The binder covered a methionine-rich patch on the biotin carboxyl carrier protein subunit of acetyl-CoA carboxylase from Burkholderiales, a surface of strands and adjoining loops bordered by glutamates. Every structure described here was generated by a model, and every effect on binding was computed rather than measured.

Target sequence: MTKQITAPMAGTMWKVLVQEGERFAAGQSLAILESMKMEIPIESEVDGTVDKIMAPEGTVVDEGSVVLTWF

Starting minibinder, 87 residues: SNIDIPKAERMLREAKRVLKAAQADGSVDPKLVADLEQGYKLHLYLTRKGKRMIAKGGASRSQLREQNRKIMESIGKLEVIIRKINQ

Folding the sequences together gives this model.
Amino acid sequence: MTKQITAPMAGTMWKVLVQEGERFAAGQSLAILESMKMEIPIESEVDGTVDKIMAPEGTVVDEGSVVLTWF
Amino acid sequence: SNIDIPKAERMLREAKRVLKAAQADGSVDPKLVADLEQGYKLHLYLTRKGKRMIAKGGASRSQLREQNRKIMESIGKLEVIIRKINQ
Repeated sequence: MTKQITAPMAGTMWKVLVQEGERFAAGQSLAILESMKMEIPIESEVDGTVDKIMAPEGTVVDEGSVVLTWF
Repeated sequence: SNIDIPKAERMLREAKRVLKAAQADGSVDPKLVADLEQGYKLHLYLTRKGKRMIAKGGASRSQLREQNRKIMESIGKLEVIIRKINQ
């Protein structure tokens, strides 16, 4: 069963800090969104493992766009 | 604490008030309304993160200062947009 990490606002995906299959911890930055010329870390609230990267670096996203899936 | 939450919250209230008024006023440039809405969401996100960092504890002094810097930067961006709307 996969779950989603979504973008909190419109912007451009500046960095993706994790890879498919990588484990991550609660509090870990998974990606960095650029919005209004600010770098906004997208952090996990839970432990998990990355399933698929849906918004790779350079992707333009809106609020709610799926950044990655995880389990 | 190193995060000025009262100032951040005052700007949240001001930006929300201006956004609601601008959305109701059909004469405000739609691009400015969109910029204000995005700036409000950015500032809200950063303020909430700052509040969580304070509540959880454990953040270093430098982490708290960096979060405050981002919050202050988002305030500055909102102030610019609000001034454009009010002119």

On helix 2 of the binder, Leu42 lay against target Met9, Met36, Met38 and Ile40. Tyr45 covered target Pro8, Met9 and Ile40 and hydrogen-bonded to the Pro41 backbone, while Leu46 also met Ile40. Binder Gln38 hydrogen-bonded to target Ala10 and Ser35, and Lys41 and Lys49 formed salt bridges with target Glu63 and Glu43, respectively. From helix 3, Lys70, Glu73 and Lys77 surrounded target Met38. Each variant was made from the running best, initially this design, and compared with it.

The first variant combined Lys70 to Ile with Glu73 to Met, and computed binding went down. Met73 still rested on target Met38, but Ile70 only grazed that residue and could not replace the lysine's hydrogen bond to the target Glu39 backbone. The cost could not be assigned to either swap alone.

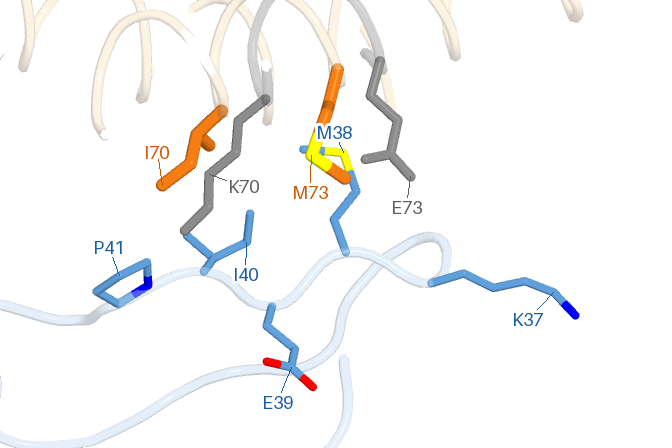
Lys70 to Ile and Glu73 to Met near target Met38, Glu39 and Ile40, with old side chains gray, new ones orange and target residues blue. In every panel, a dashed line is a polar contact in that particular model; the discussion ignores those that don't recur across predictions.

With Gln38 to Trp, predicted binding was essentially unchanged. The indole lay against target Ala10, Gly11 and Met36, giving up the hydrogen bonds to Ser35 and the Ala10 backbone. The binder also lost its Lys41 and Lys49 salt bridges and its Tyr45 hydrogen bond. Added packing may have offset these polar losses, and Gln38 was retained.

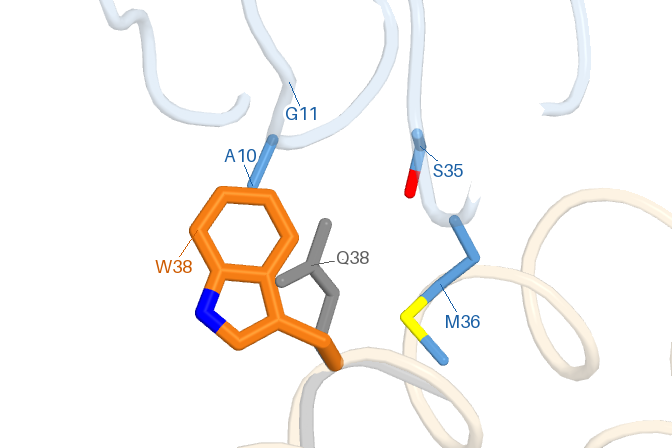
Gln38 to Trp beside target Ala10, Gly11, Ser35 and Met36, with the old binder laid onto the new pose.

Pairing Gly50 to Ala with Arg65 to Glu left computed binding about level. Alanine generally suits a helix better than glycine, but neither position engaged the target consistently before or after, and neither swap was kept.

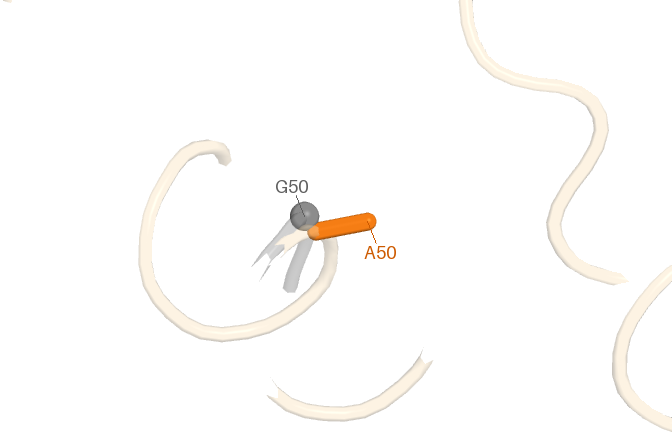
Gly50 to Ala, with no target residue close enough to draw.

Glu73 to Phe was computed to be unfavorable. The ring contacted target Met38, as the glutamate had, but binder Lys70 and Lys77 lost their hydrogen bonds to the target backbone at Glu39 and Met36, and Lys77 came away from Met38. The bulky ring may have displaced its neighbors.

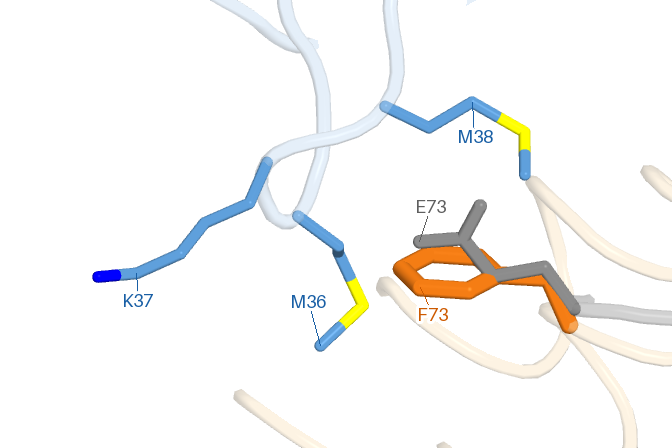
Glu73 to Phe next to target Met36, Lys37 and Met38.

When Gln63 to Lys was combined with Lys70 to Leu, predicted binding was improved. Leu70 kept the contact with target Met38 without the hydrogen bond to Glu39, and position 63, previously free of lasting contacts, now brushed target Gly27. Leucine is a plausible partner for methionine, and lysine for an acidic surface, but their contributions were not separated. This variant became the running best.

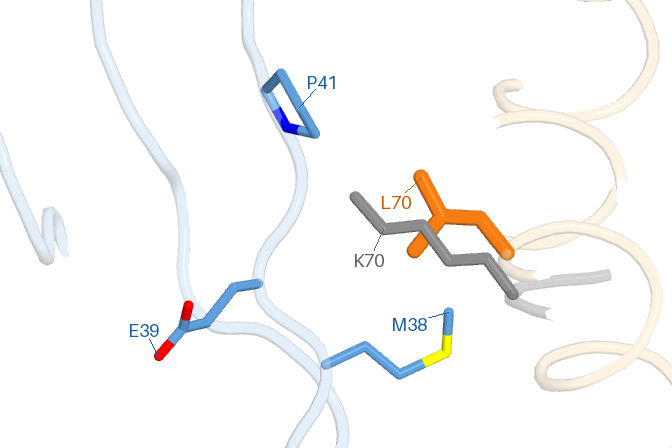
Lys70 to Leu with target Met38, Glu39 and Pro41.

Tyr45 to Ile was inferior by the score. Isoleucine still met target Pro8 and Met9 but no longer reached Ile40. Binder Leu46 also lost Ile40, and binder Arg52 lost a salt bridge it had been making with target Glu45, although Gln38 gained contact with target Met9. The shorter side chain seemed unable to span the surface that the ring had covered.

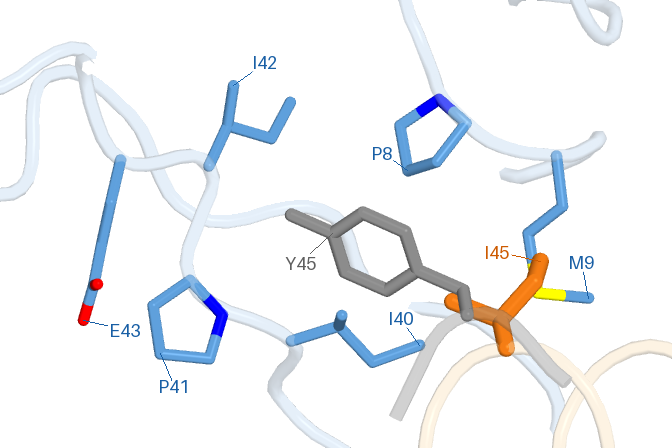
Tyr45 to Ile facing target Pro8, Met9 and Ile40 through Glu43.

Leu70 to Arg made little difference to computed binding. Arginine maintained the contact with target Met38 and extended to Pro41, suggesting that its long aliphatic stem could stand in for a hydrophobic side chain. Leu70 stayed in the running best.

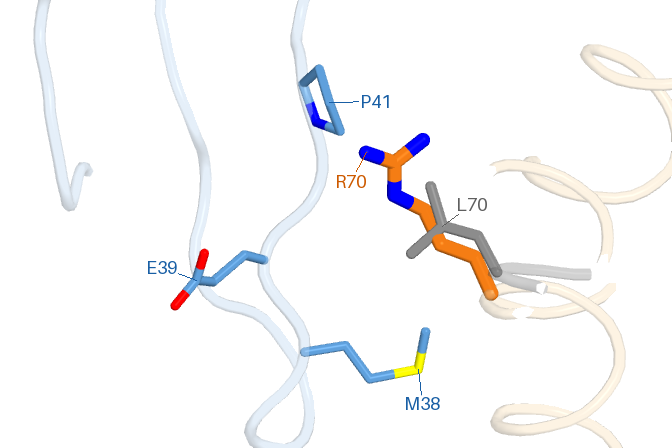
Leu70 to Arg alongside target Met38, Glu39 and Pro41.

For Tyr45 to Met together with Ser74 to Lys, computed binding went down sharply. Tyr45 had covered target Pro8, Met9 and Ile40, and Ser74 had just reached Met38, but the variant could not be placed reliably, so its contacts were unknown. Loss of the ring would fit the result with Ile45, though Lys74 may have contributed.

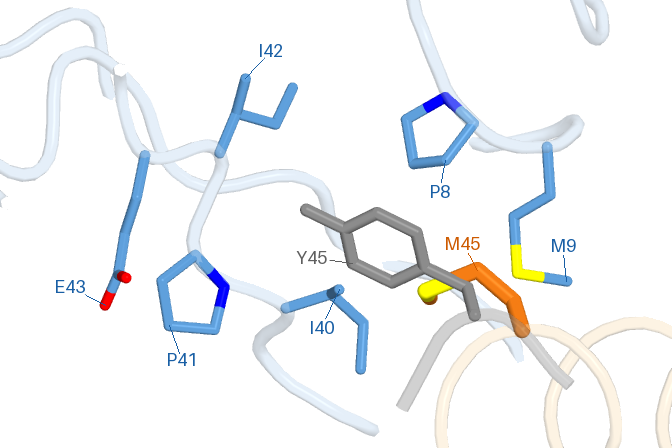
Tyr45 to Met with target Pro8, Met9 and Ile40 through Glu43.

Lys31 to Asp with Asn86 to Met was computed to be neutral and was not carried forward. These positions, on helices 2 and 3 respectively, had no persistent target partner with either the old or the new side chains.

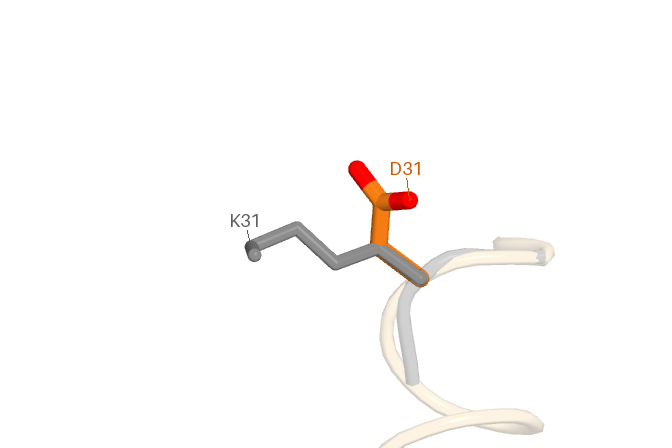
Lys31 to Asp, with no target residue near enough to show.

Predicted binding held steady after Ile81 to Ala. The swap removed a glancing contact with target Met36, while binder Lys63 gained a hydrogen bond to the target Gly27 backbone and a salt bridge with Glu43. Ile81 appeared to contribute little, but it remained in place.

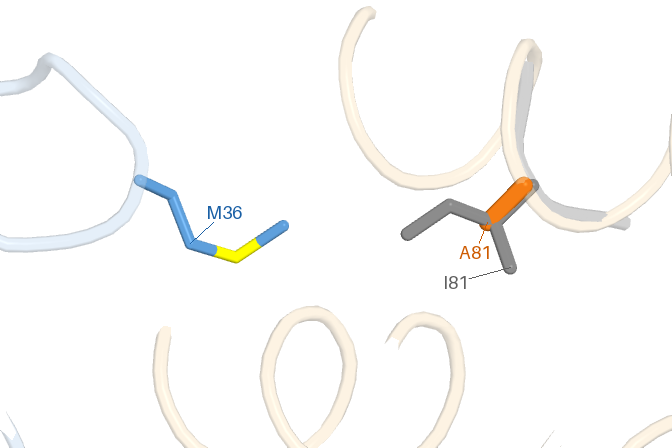
Ile81 to Ala near target Met36.

The variant carrying Gly39 to Ser and Leu46 to Phe was far inferior by the score. Ser39, like the glycine, only skimmed target Met36. Phe46 added target Met38 to the existing Ile40 contact, and binder Lys63 hydrogen-bonded to the target Gly27 backbone. These contacts did not explain the large drop.

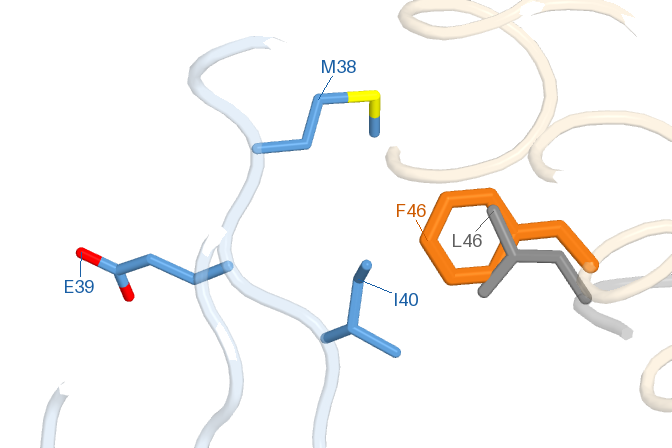
Leu46 to Phe in the double variant, with target Met38, Glu39 and Ile40.

Leu46 to Phe alone also reduced predicted binding, though less severely. The ring again touched target Met38 as well as Ile40, and binder Lys63 gained a salt bridge with target Glu43. Despite the added contacts, the rigid ring may have fitted less well than leucine. The comparison also suggested that Ser39 had deepened the previous loss.

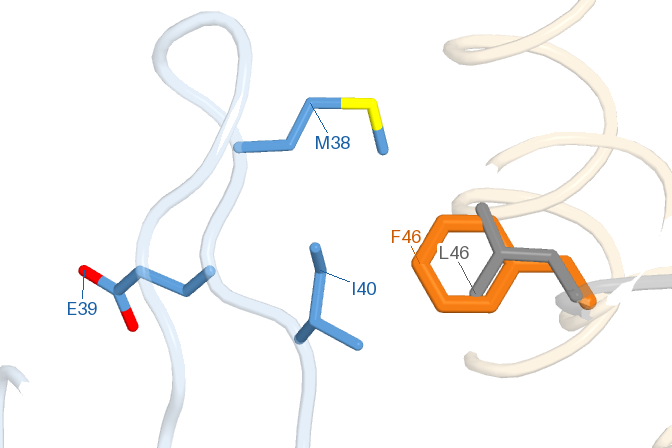
Leu46 to Phe as a single swap, with target Met38, Glu39 and Ile40.

Computed binding went up with Leu42 to Ile. In the running best, leucine had contacted target Met9, Met36 and Ile40; isoleucine kept these and added Ser35 and Met38. Binder Leu70 settled against target Pro41, Ser74 against Met38, and Lys63 hydrogen-bonded to the Gly27 backbone, while binder Leu46 lost Ile40. Branching closer to the backbone may have let both helices seat more snugly. Ile42 was carried forward.

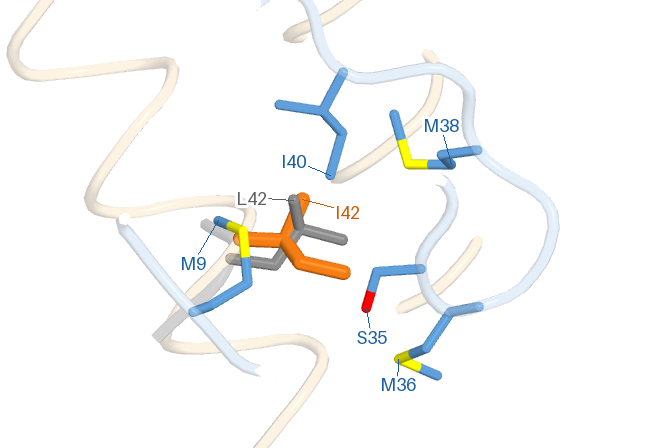
Leu42 to Ile among target Met9, Ser35, Met36, Met38 and Ile40.

Against this new running best, binder Glu37 to Lys left predicted binding unchanged. Neither side chain at this helix 2 position engaged the target, so the reversed charge apparently found no partner.

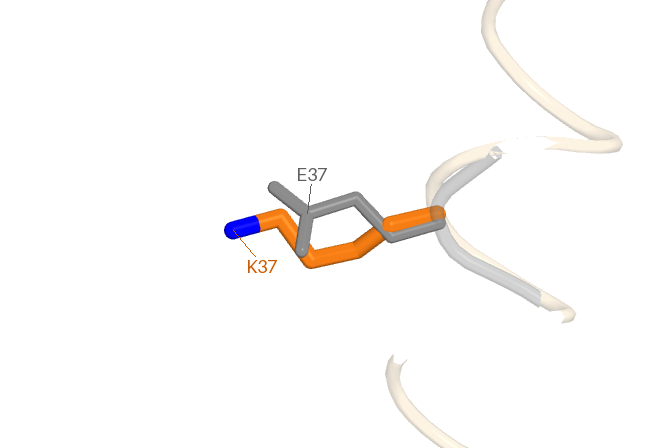
Binder Glu37 to Lys, with no target residue within drawing range.

Glu79 to Lys was likewise about equal by the score. This helix 3 position stayed out of the interface, again suggesting that positive charge offered little without an acidic target residue in reach.

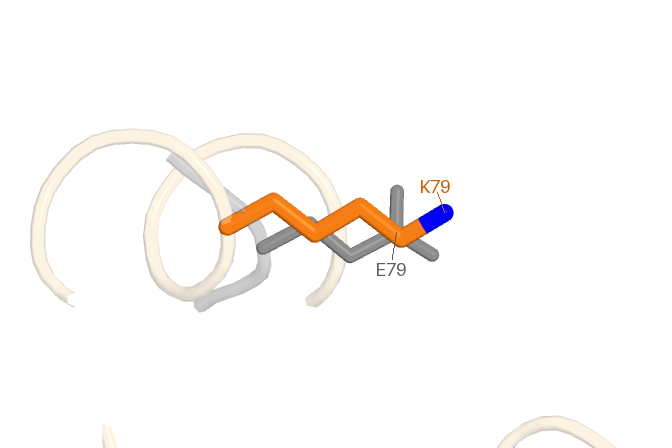
Glu79 to Lys, with no target residue close by.

Swapping binder Lys41 to His had no clear effect on computed binding. The salt bridge with target Glu63 gave way to a hydrogen bond to the Pro8 backbone and contact with Met9. The two arrangements seemed comparable in value, and the lysine was kept.

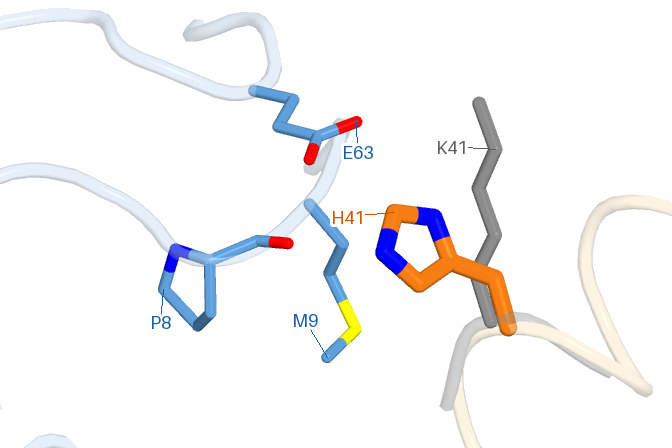
Lys41 to His beside target Pro8, Met9 and Glu63.

Asn86 to Leu was computed to be neutral. Like asparagine and the earlier methionine, leucine found no stable contact with the target from the end of helix 3.

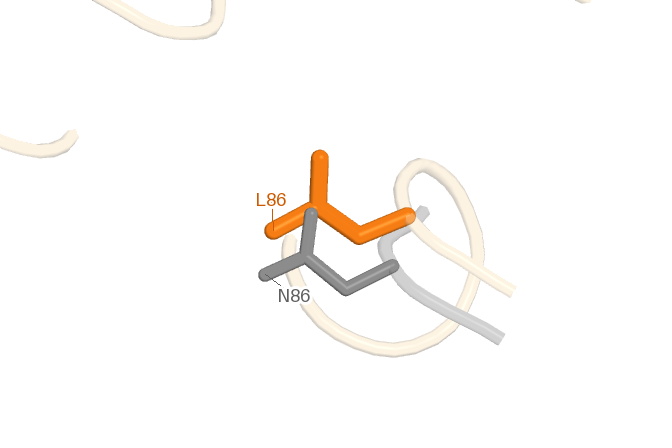
Asn86 to Leu, with the target too distant to draw.

After Gln67 to Glu, predicted binding stayed about the same. Neither the amide nor the acid made a lasting target contact, which probably explained why the negative charge was tolerated.

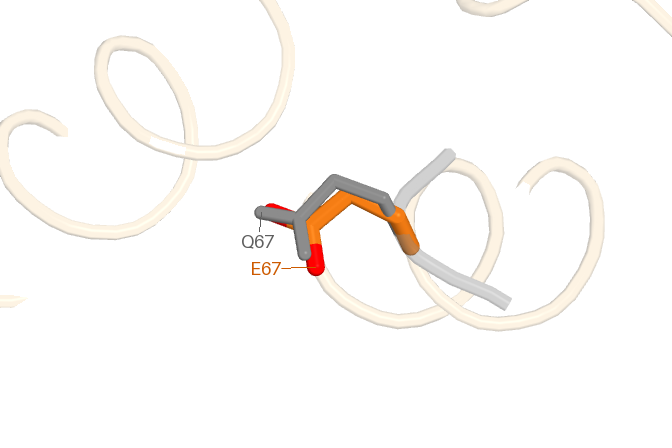
Gln67 to Glu, without any nearby target residue.

Ser74 to Ile combined with Asn86 to Leu left computed binding roughly where it was. Ile74 lay against target Met38 as the serine had, Leu86 remained unengaged, and binder Leu70 lost its contact with target Pro41. Any benefit from the larger side chain may have been cancelled by that loss, and neither swap was adopted.

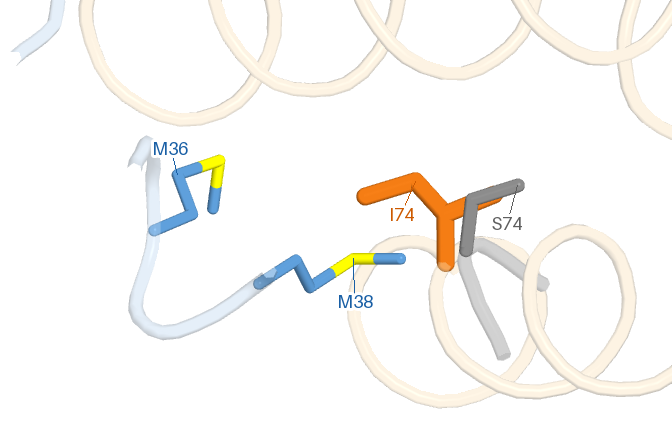
Ser74 to Ile near target Met36 and Met38.

The best design overall therefore carried Leu42 to Ile, Gln63 to Lys and Lys70 to Leu. It was far superior to the starting design by the score, and its interface was predicted with confidence.

Final sequence: SNIDIPKAERMLREAKRVLKAAQADGSVDPKLVADLEQGYKIHLYLTRKGKRMIAKGGASRSKLREQNRLIMESIGKLEVIIRKINQ

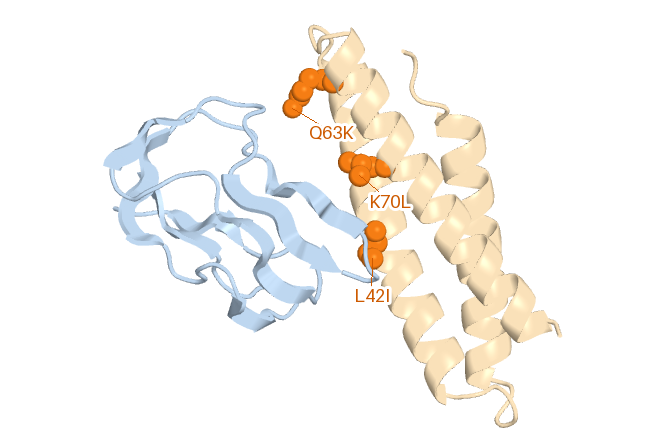
The final complex, with the target pale blue, the binder pale orange and the side chains that differ from the start as orange spheres.

The predictions favored a closely fitted hydrophobic center over target Met9, Met36, Met38 and Ile40. On the binder, this meant the branched Ile42 in the middle and the Tyr45 ring spanning target Pro8, Met9 and Ile40. Helix 3 completed the cover, with Glu73, Ser74 and Lys77 around target Met38 and the aliphatic portion of leucine or arginine at position 70. Polar binder residues lined the rim: Gln38, Lys63 and Lys77 hydrogen-bonded to the target backbone, and Lys41, Arg52 and Lys63 paired with target Glu63, Glu45 and Glu43, respectively. Positions 38 and 41 also accepted tryptophan and histidine, respectively.

The predictions argued against replacing the binder's Tyr45 ring with an aliphatic chain, placing phenylalanine at 46 or 73, combining Ile70 with Met73, and probably enlarging Gly39. Changes in charge or hydrophobicity away from the interface brought no computed gain, and within it, shape appeared to matter more than added bulk.